# Tuning a nanobody against a DUF3349 protein

The starting design is a 112-residue nanobody that sits against the helices of a DUF3349 domain-containing protein from Pseudomonadota.

Target: MGKKLSPEQNDLYKRVDEVLHYLWDPIGVSGVPEARDEYHSYLPVVFSMLIRDCPKNEISEYLVNIEVDSMGLPKNKINADSIADLLIQWKAKIFE

Starting nanobody: EVQLVESGGGLVQAGGSLRLSCVASGIDANILYKAWYRQPPGNERDWVATIAEDFTLYADSVKGRFTVSRDNAKNTLYLQMNSLEPEDTATYYCWDLRNKIWGQGTLVTVSS

Computed backbone of the complex, before any changes:
Amino acid sequence: MGKKLSPEQNDLYKRVDEVLHYLWDPIGVSGVPEARDEYHSYLPVVFSMLIRDCPKNEISEYLVNIEVDSMGLPKNKINADSIADLLIQWKAKIFE
Amino acid sequence: EVQLVESGGGLVQAGGSLRLSCVASGIDANILYKAWYRQPPGNERDWVATIAEDFTLYADSVKGRFTVSRDNAKNTLYLQMNSLEPEDTATYYCWDLRNKIWGQGTLVTVSS
């Protein structure tokens, strides 16, 4: 019932989860097992943006908005851009 | 602490080649999930290439001309740049996606 994703979509979903937790990780919780789900509410949105081929700047702005509006952090556009680049690269690699 | 040091930039004629290096140092330094970016004069930084564990990705503008390689024993990432063009003129930066650290950059100038 819950798995309607293609193999490529499922692989991308897992990769987005890992990127958000280990690489984006704006509040620094990657070493805390109890926080593994900290970014799970953003995961479906990022995944959807990648599937819809949203441009890099839209993905980056979404991440920046979370940093500022949800987490109260200073925006980190350079990091958010690098994470958006990586996510797009992973999508392209997985779906080639 | 993790540090990145780029080197190998310089002046080169169009059609020429350069090899840039990025040495990662410090406790837990590694070369996984690094990227090359470049900043042309008066412009923003642009993505060039990314090395991950099992693959390397390139911007369309450099595919076929630039190659990323690594030497794990030296914690060194390389960018081989061939068939250089004046539009490749930029300061080239190494970026660590995990540690969120830039190198100081190395300037590449391609003259016609």

Residues are numbered sequentially along each chain, not by an antibody scheme. The nanobody's CDR1 meets target Leu23 and Leu86, while CDR2 covers Gln89, Trp90 and Lys93. CDR3 reaches target Leu23, Asn79 and Ser82, and framework residues add contacts with Ile78, Ser82, Asp85 and Gln89.

All structures and outcomes here come from computation rather than experiment. Each round makes one mutation in the running best nanobody, initially the starting design.

## Round 1: Leu97Tyr

Would swapping in Leu97Tyr be an upgrade for binding?

Prediction: Yes, an upgrade. In CDR3, the leucine rests only against target Ser82. Tyrosine keeps that contact and adds Leu23, Ile83 and Leu86, so its broad ring probably covers this hydrophobic patch better. It joins the running best.

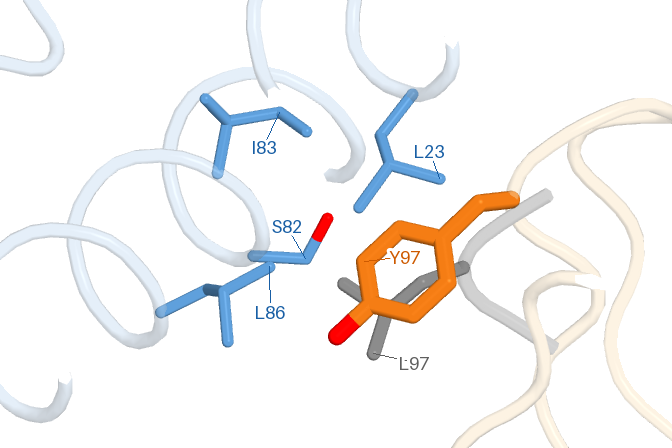
Leu97Tyr beside target Leu23, Ser82, Ile83 and Leu86, with the old side chain gray, the new one orange and the target's residues blue. Dashes in these pictures mark polar contacts in a single prediction; the description keeps to bonds found in a majority of the models.

## Round 2: Phe55Asp

Imagine the running best with only Phe55Asp changed. How would its affinity compare?

Prediction: Higher affinity. Both side chains at this CDR2 position touch target Trp90. With aspartate, however, binder Tyr33 gains a hydrogen bond to Trp90 and binder Ala52 settles against it. Removing the bulky ring may let these neighbours fit better. Asp55 is carried forward.

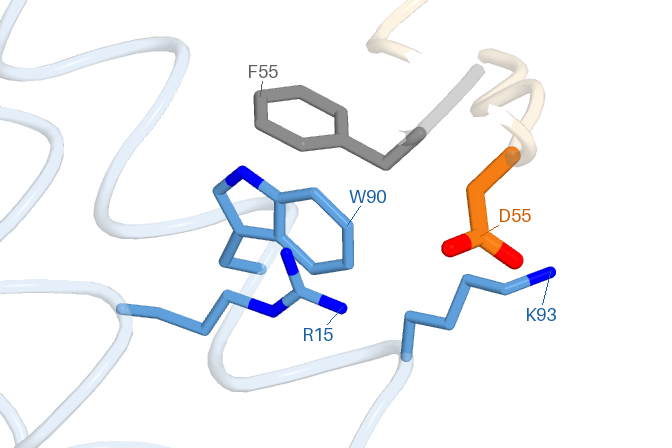
Phe55Asp with target Arg15, Trp90 and Lys93.

## Round 3: Tyr97Phe

Good or bad for binding: Tyr97Phe?

Prediction: Neither. Phenylalanine keeps target Ser82 and Leu86 but loses Leu23. Elsewhere, binder Glu53 gains a salt bridge to target Arg15, and binder Lys100 a hydrogen bond to target Asn79. The ring seems to matter more than its hydroxyl. Tyr97 stays.

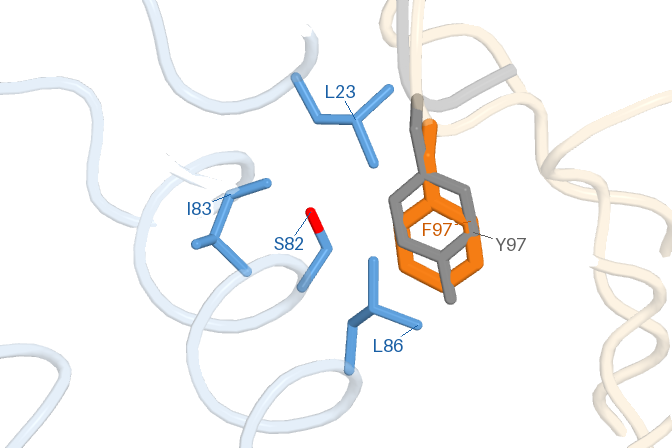
Tyr97Phe with target Leu23, Ser82, Ile83 and Leu86.

## Round 4: Thr50Asn

What does Thr50Asn do to recognition of the target?

Prediction: Recognition suffers badly. Either CDR2 residue only grazes target Leu86, but the surroundings change. Binder Tyr33 loses its contacts with target Leu86 and Trp90, and binder Ala52 leaves Trp90, although binder Trp47 gains target Asp85. Threonine may help position its neighbours, and it stays.

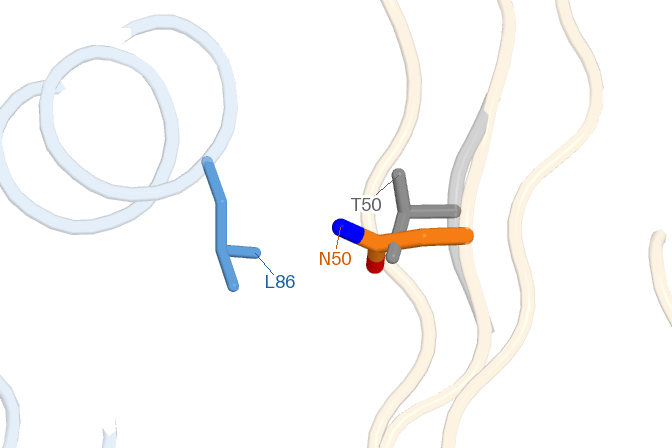
Thr50Asn near target Leu86.

## Round 5: Ala52Tyr

Suppose we swap in Ala52Tyr. Is that an upgrade for binding?

Prediction: Yes, an upgrade. The small CDR2 alanine reaches only target Trp90. Tyrosine also lies against Val19, Leu23 and Leu86 and hydrogen-bonds to Glu18, apparently suiting a hydrophobic hollow with a polar rim.

Binder Tyr33 gives up its contacts with target Leu86 and Trp90, while binder Lys100 gains a hydrogen bond to the backbone of target Trp24. Tyr52 enters the running best.

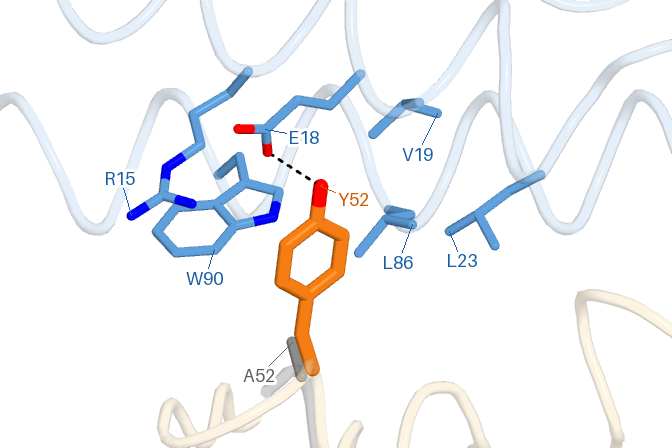
Ala52Tyr with target Arg15, Glu18, Val19, Leu23, Leu86 and Trp90.

## Round 6: Leu57Gln

How would a version differing only by Leu57Gln compare in affinity?

Prediction: Lower affinity. This CDR2 leucine lies against target Gln89, Trp90 and Lys93, and glutamine loses Trp90. Binder Asp55 trades the salt bridge it now has with target Arg15 for one with Lys93, and binder Thr50 gains a hydrogen bond to target Gln89. A polar amide probably suits this spot less well, so Leu57 stays.

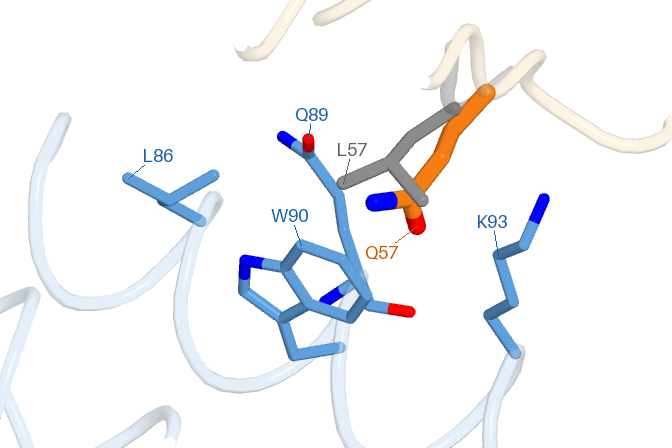
Leu57Gln with target Leu86, Gln89, Trp90 and Lys93.

## Round 7: Trp95Gln

Is Trp95Gln good or bad for binding?

Prediction: Neither good nor bad. The CDR3 tryptophan rests against target Ile78 and Ser82 and hydrogen-bonds to Ser82. Glutamine keeps only the hydrogen bond, suggesting that the large ring is dispensable. With nothing gained, Trp95 remains.

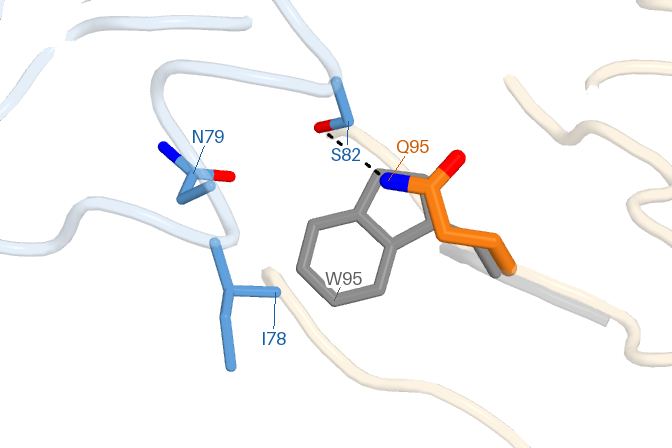
Trp95Gln with target Ile78, Asn79 and Ser82.

## Round 8: Tyr52Phe

How does Tyr52Phe affect recognition?

Prediction: Recognition suffers. Phenylalanine still touches target Val19, Leu23, Leu86 and Trp90, but has no hydroxyl to bond with Glu18. Binder Tyr37 also stops resting against target Asp85. The missing hydrogen bond is the likeliest cause, and Tyr52 stays.

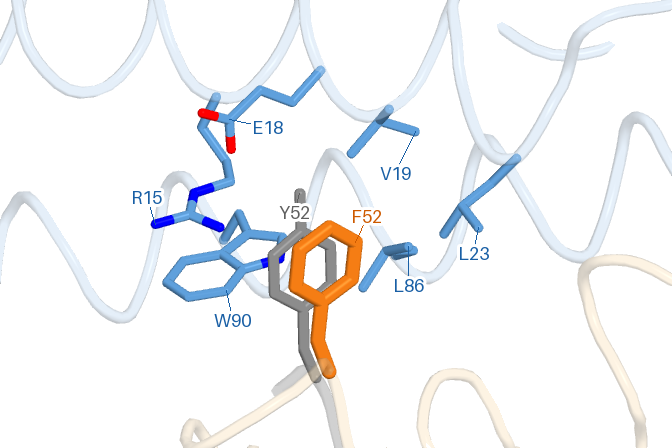
Tyr52Phe with target Arg15, Glu18, Val19, Leu23, Leu86 and Trp90.

## Round 9: Arg98Gln

Would Arg98Gln be an upgrade for binding?

Prediction: No, more of a wash. The CDR3 arginine hydrogen-bonds to Ser30 in a target loop, whereas glutamine just brushes target Leu23. Binder Trp47 and Thr50 gain hydrogen bonds to target Gln89, which may offset the loss. Arg98 remains.

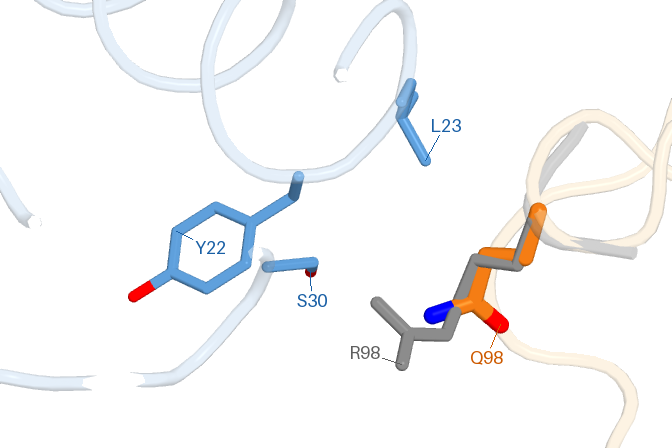
Arg98Gln with target Tyr22, Leu23 and Ser30.

## Round 10: Thr56Glu

Picture the running best with Thr56Glu. How does its affinity compare?

Prediction: Roughly unchanged. Both CDR2 side chains hardly reach target Lys93, and glutamate forms no salt bridge, presumably because it is too peripheral. Binder Lys100 loses its bond to the backbone of target Trp24 without evident cost. Thr56 stays.

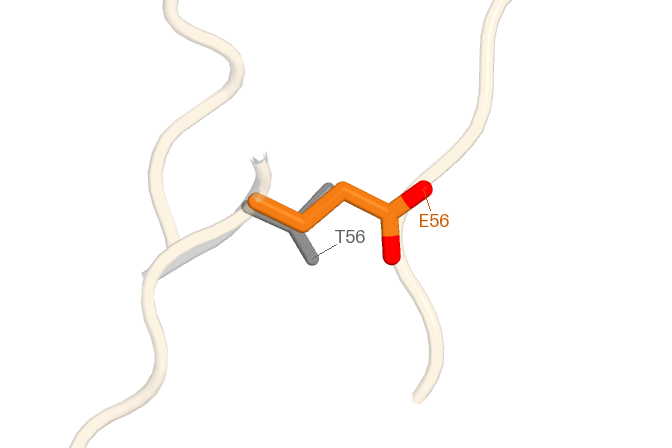
Thr56Glu, with no target residue close enough to be drawn.

## Round 11: Tyr52Leu

Good or bad for binding: Tyr52Leu?

Prediction: Bad. Leucine keeps target Trp90 but loses Val19, Leu23, Leu86 and the hydrogen bond to Glu18, though binder Thr50 picks up Leu86. Hydrophobicity seems insufficient without tyrosine's reach and hydroxyl. Tyr52 is kept.

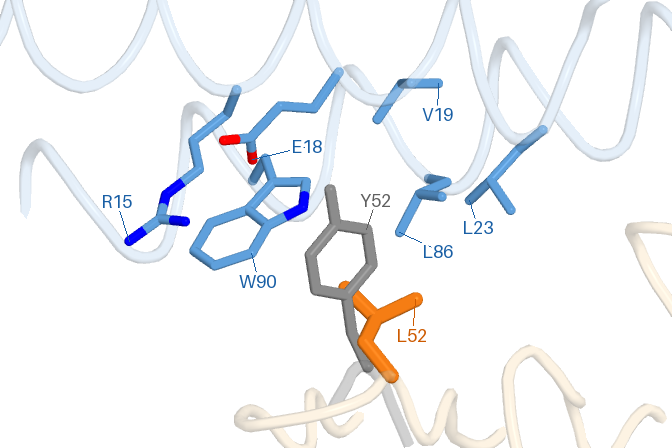
Tyr52Leu with target Arg15, Glu18, Val19, Leu23, Leu86 and Trp90.

## Round 12: Tyr52Glu

What is the effect of Tyr52Glu on recognition?

Prediction: Recognition suffers severely. Glutamate forms a salt bridge with target Arg15 and both touches and hydrogen-bonds to Trp90, while binder Thr50 gains target Leu86. Yet tyrosine's contacts with target Glu18, Val19, Leu23 and Leu86 are gone. The new bonds probably cannot pay for placing a charge by a hydrophobic hollow. Tyr52 stays.

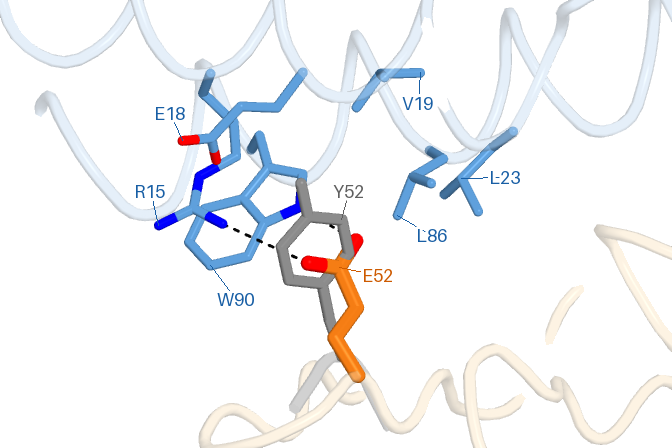
Tyr52Glu with target Arg15, Glu18, Val19, Leu23, Leu86 and Trp90.

## Round 13: Leu57Gly

Suppose someone swaps in Leu57Gly. Is binding upgraded?

Prediction: No, a large downgrade. Where leucine covers target Gln89, Trp90 and Lys93, glycine only skims Gln89. Removing the side chain likely leaves a gap and may also loosen the backbone. Leu57 remains.

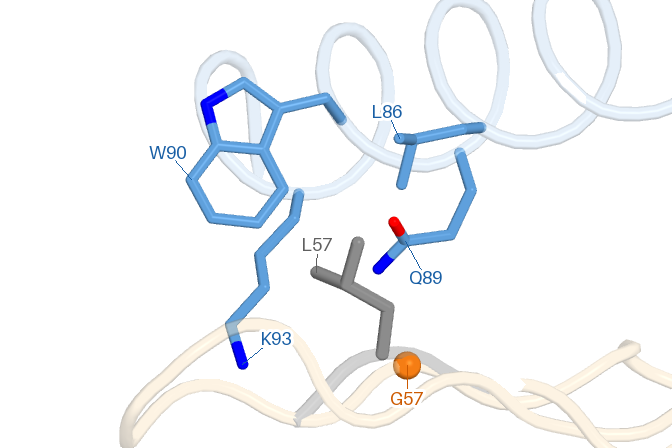
Leu57Gly with target Leu86, Gln89, Trp90 and Lys93.

## Round 14: Leu57Ala

If Leu57Ala is the only difference, how does affinity compare?

Prediction: Much lower affinity. Alanine touches target Trp90 but misses Gln89 and Lys93. Binder Tyr52 also loses target Val19, though binder Thr50 gains a hydrogen bond to target Gln89. Since glutamine costs less than alanine or glycine, size appears to matter as well as hydrophobicity. Leu57 stays.

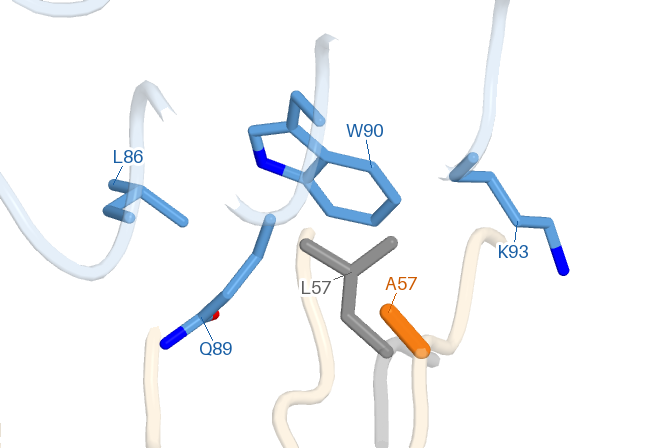
Leu57Ala with target Leu86, Gln89, Trp90 and Lys93.

## Round 15: Asp55Gln

Is Asp55Gln good or bad for binding?

Prediction: Neither. Glutamine still rests against target Trp90 but lacks aspartate's salt bridge to Arg15. This suggests that the gain in round 2 owes more to replacing phenylalanine than to adding a charge. Asp55 is retained.

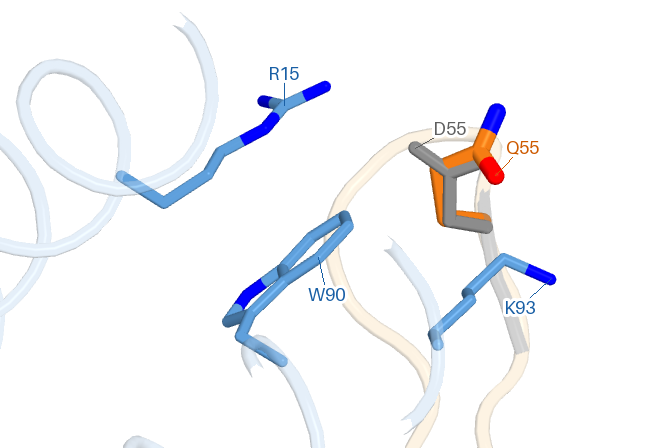
Asp55Gln with target Arg15, Trp90 and Lys93.

## Round 16: Tyr52Arg

How well is the target recognised after Tyr52Arg?

Prediction: Far less well. Arginine forms a salt bridge with target Glu18 and keeps Trp90, but abandons Val19, Leu23 and Leu86 and brings its positive charge close to Arg15. Repulsion and lost hydrophobic contact probably both hurt.

Binder Tyr33 regains target Leu86 and Trp90, and binder Thr50 bonds to target Gln89. Meanwhile, binder Asp55, Tyr37 and Trp95 lose contacts with target Arg15, Asp85 and Ile78, respectively. Tyr52 remains.

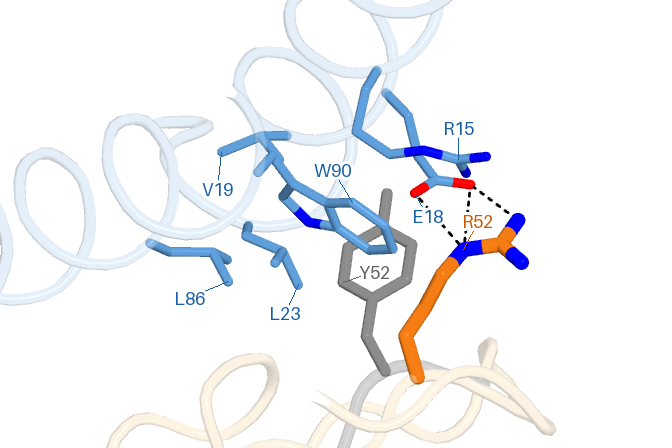
Tyr52Arg with target Arg15, Glu18, Val19, Leu23, Leu86 and Trp90.

## Round 17: Tyr33Pro

Would swapping in Tyr33Pro upgrade binding?

Prediction: No, a steep downgrade. Both CDR1 residues touch target Leu23, but with proline, binder Tyr52 loses target Val19 and Leu86, while binder Thr50 gains Leu86. Tyr33 may brace Tyr52, or proline may distort the backbone. Tyr33 stays.

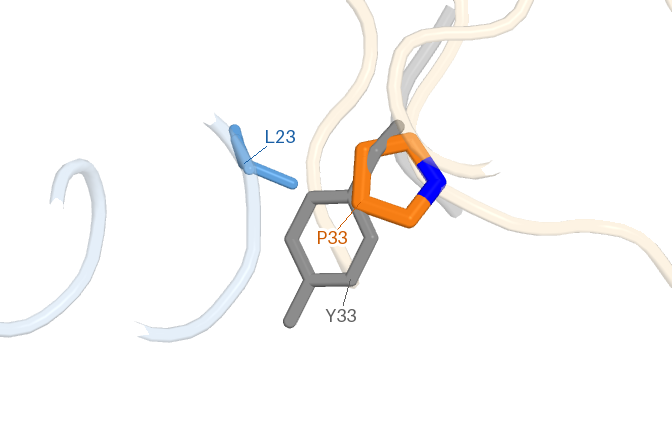
Tyr33Pro beside target Leu23.

## Round 18: Lys100Leu

Imagine the running best with just Lys100Leu. How would its affinity compare?

Prediction: Lower affinity. The CDR3 lysine hydrogen-bonds to target Asn79 and to the backbone of Leu23 and Trp24. Leucine still leans on Asn79 but makes none of these bonds, so lysine's amino tip is probably what counts. Lys100 is kept.

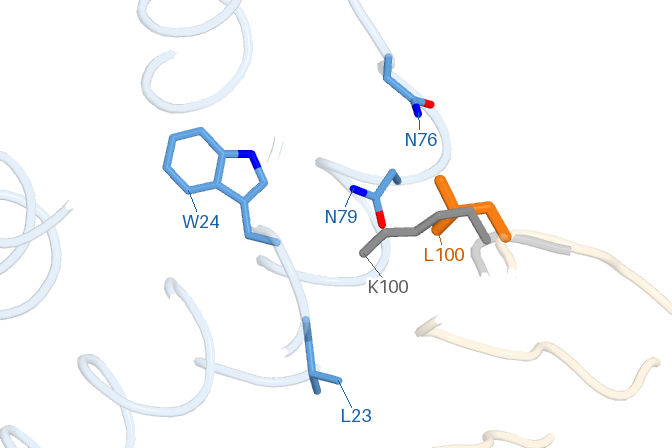
Lys100Leu with target Leu23, Trp24, Asn76 and Asn79.

## What this target wants from a binder

The best design overall carries Leu97Tyr, Phe55Asp and Ala52Tyr. It is predicted to bind far better than the starting nanobody, and its interface is modelled with confidence.

Final nanobody: EVQLVESGGGLVQAGGSLRLSCVASGIDANILYKAWYRQPPGNERDWVATIYEDDTLYADSVKGRFTVSRDNAKNTLYLQMNSLEPEDTATYYCWDYRNKIWGQGTLVTVSS

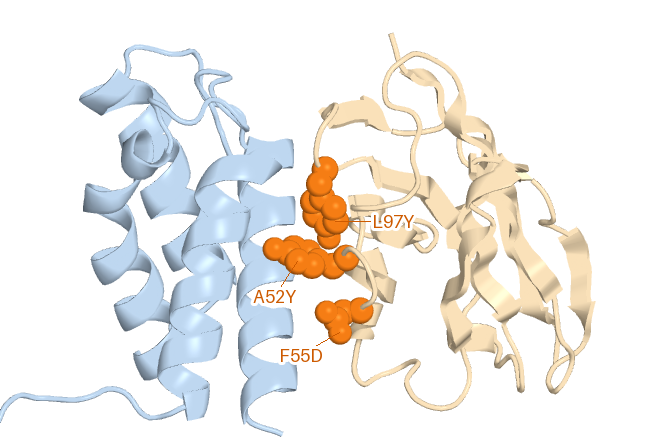
The final complex, with the target pale blue, the binder pale orange and the side chains that differ from the start as orange spheres.

The predictions favor covering the target's hydrophobic surface at Val19, Leu23, Leu86 and Trp90 while making hydrogen bonds around its edge. Binder position 52 does best with tyrosine, which both covers that surface and reaches target Glu18. Position 97 favors an aromatic ring, with or without a hydroxyl. Position 57 favors leucine's hydrophobic bulk, and position 100 favors lysine's hydrogen bonds. Binder Tyr33 and Thr50 appear worth keeping to support the arrangement.

At binder position 55, a polar residue seems preferable to phenylalanine, with charge optional. Positions 56, 95 and 98 each tolerate the one substitution tried.

The predictions argue most strongly against a charge at binder position 52, a tiny side chain at 57, proline at 33 and asparagine at 50. On this target, a new salt bridge is not expected to make up for leaving the hydrophobic centre uncovered.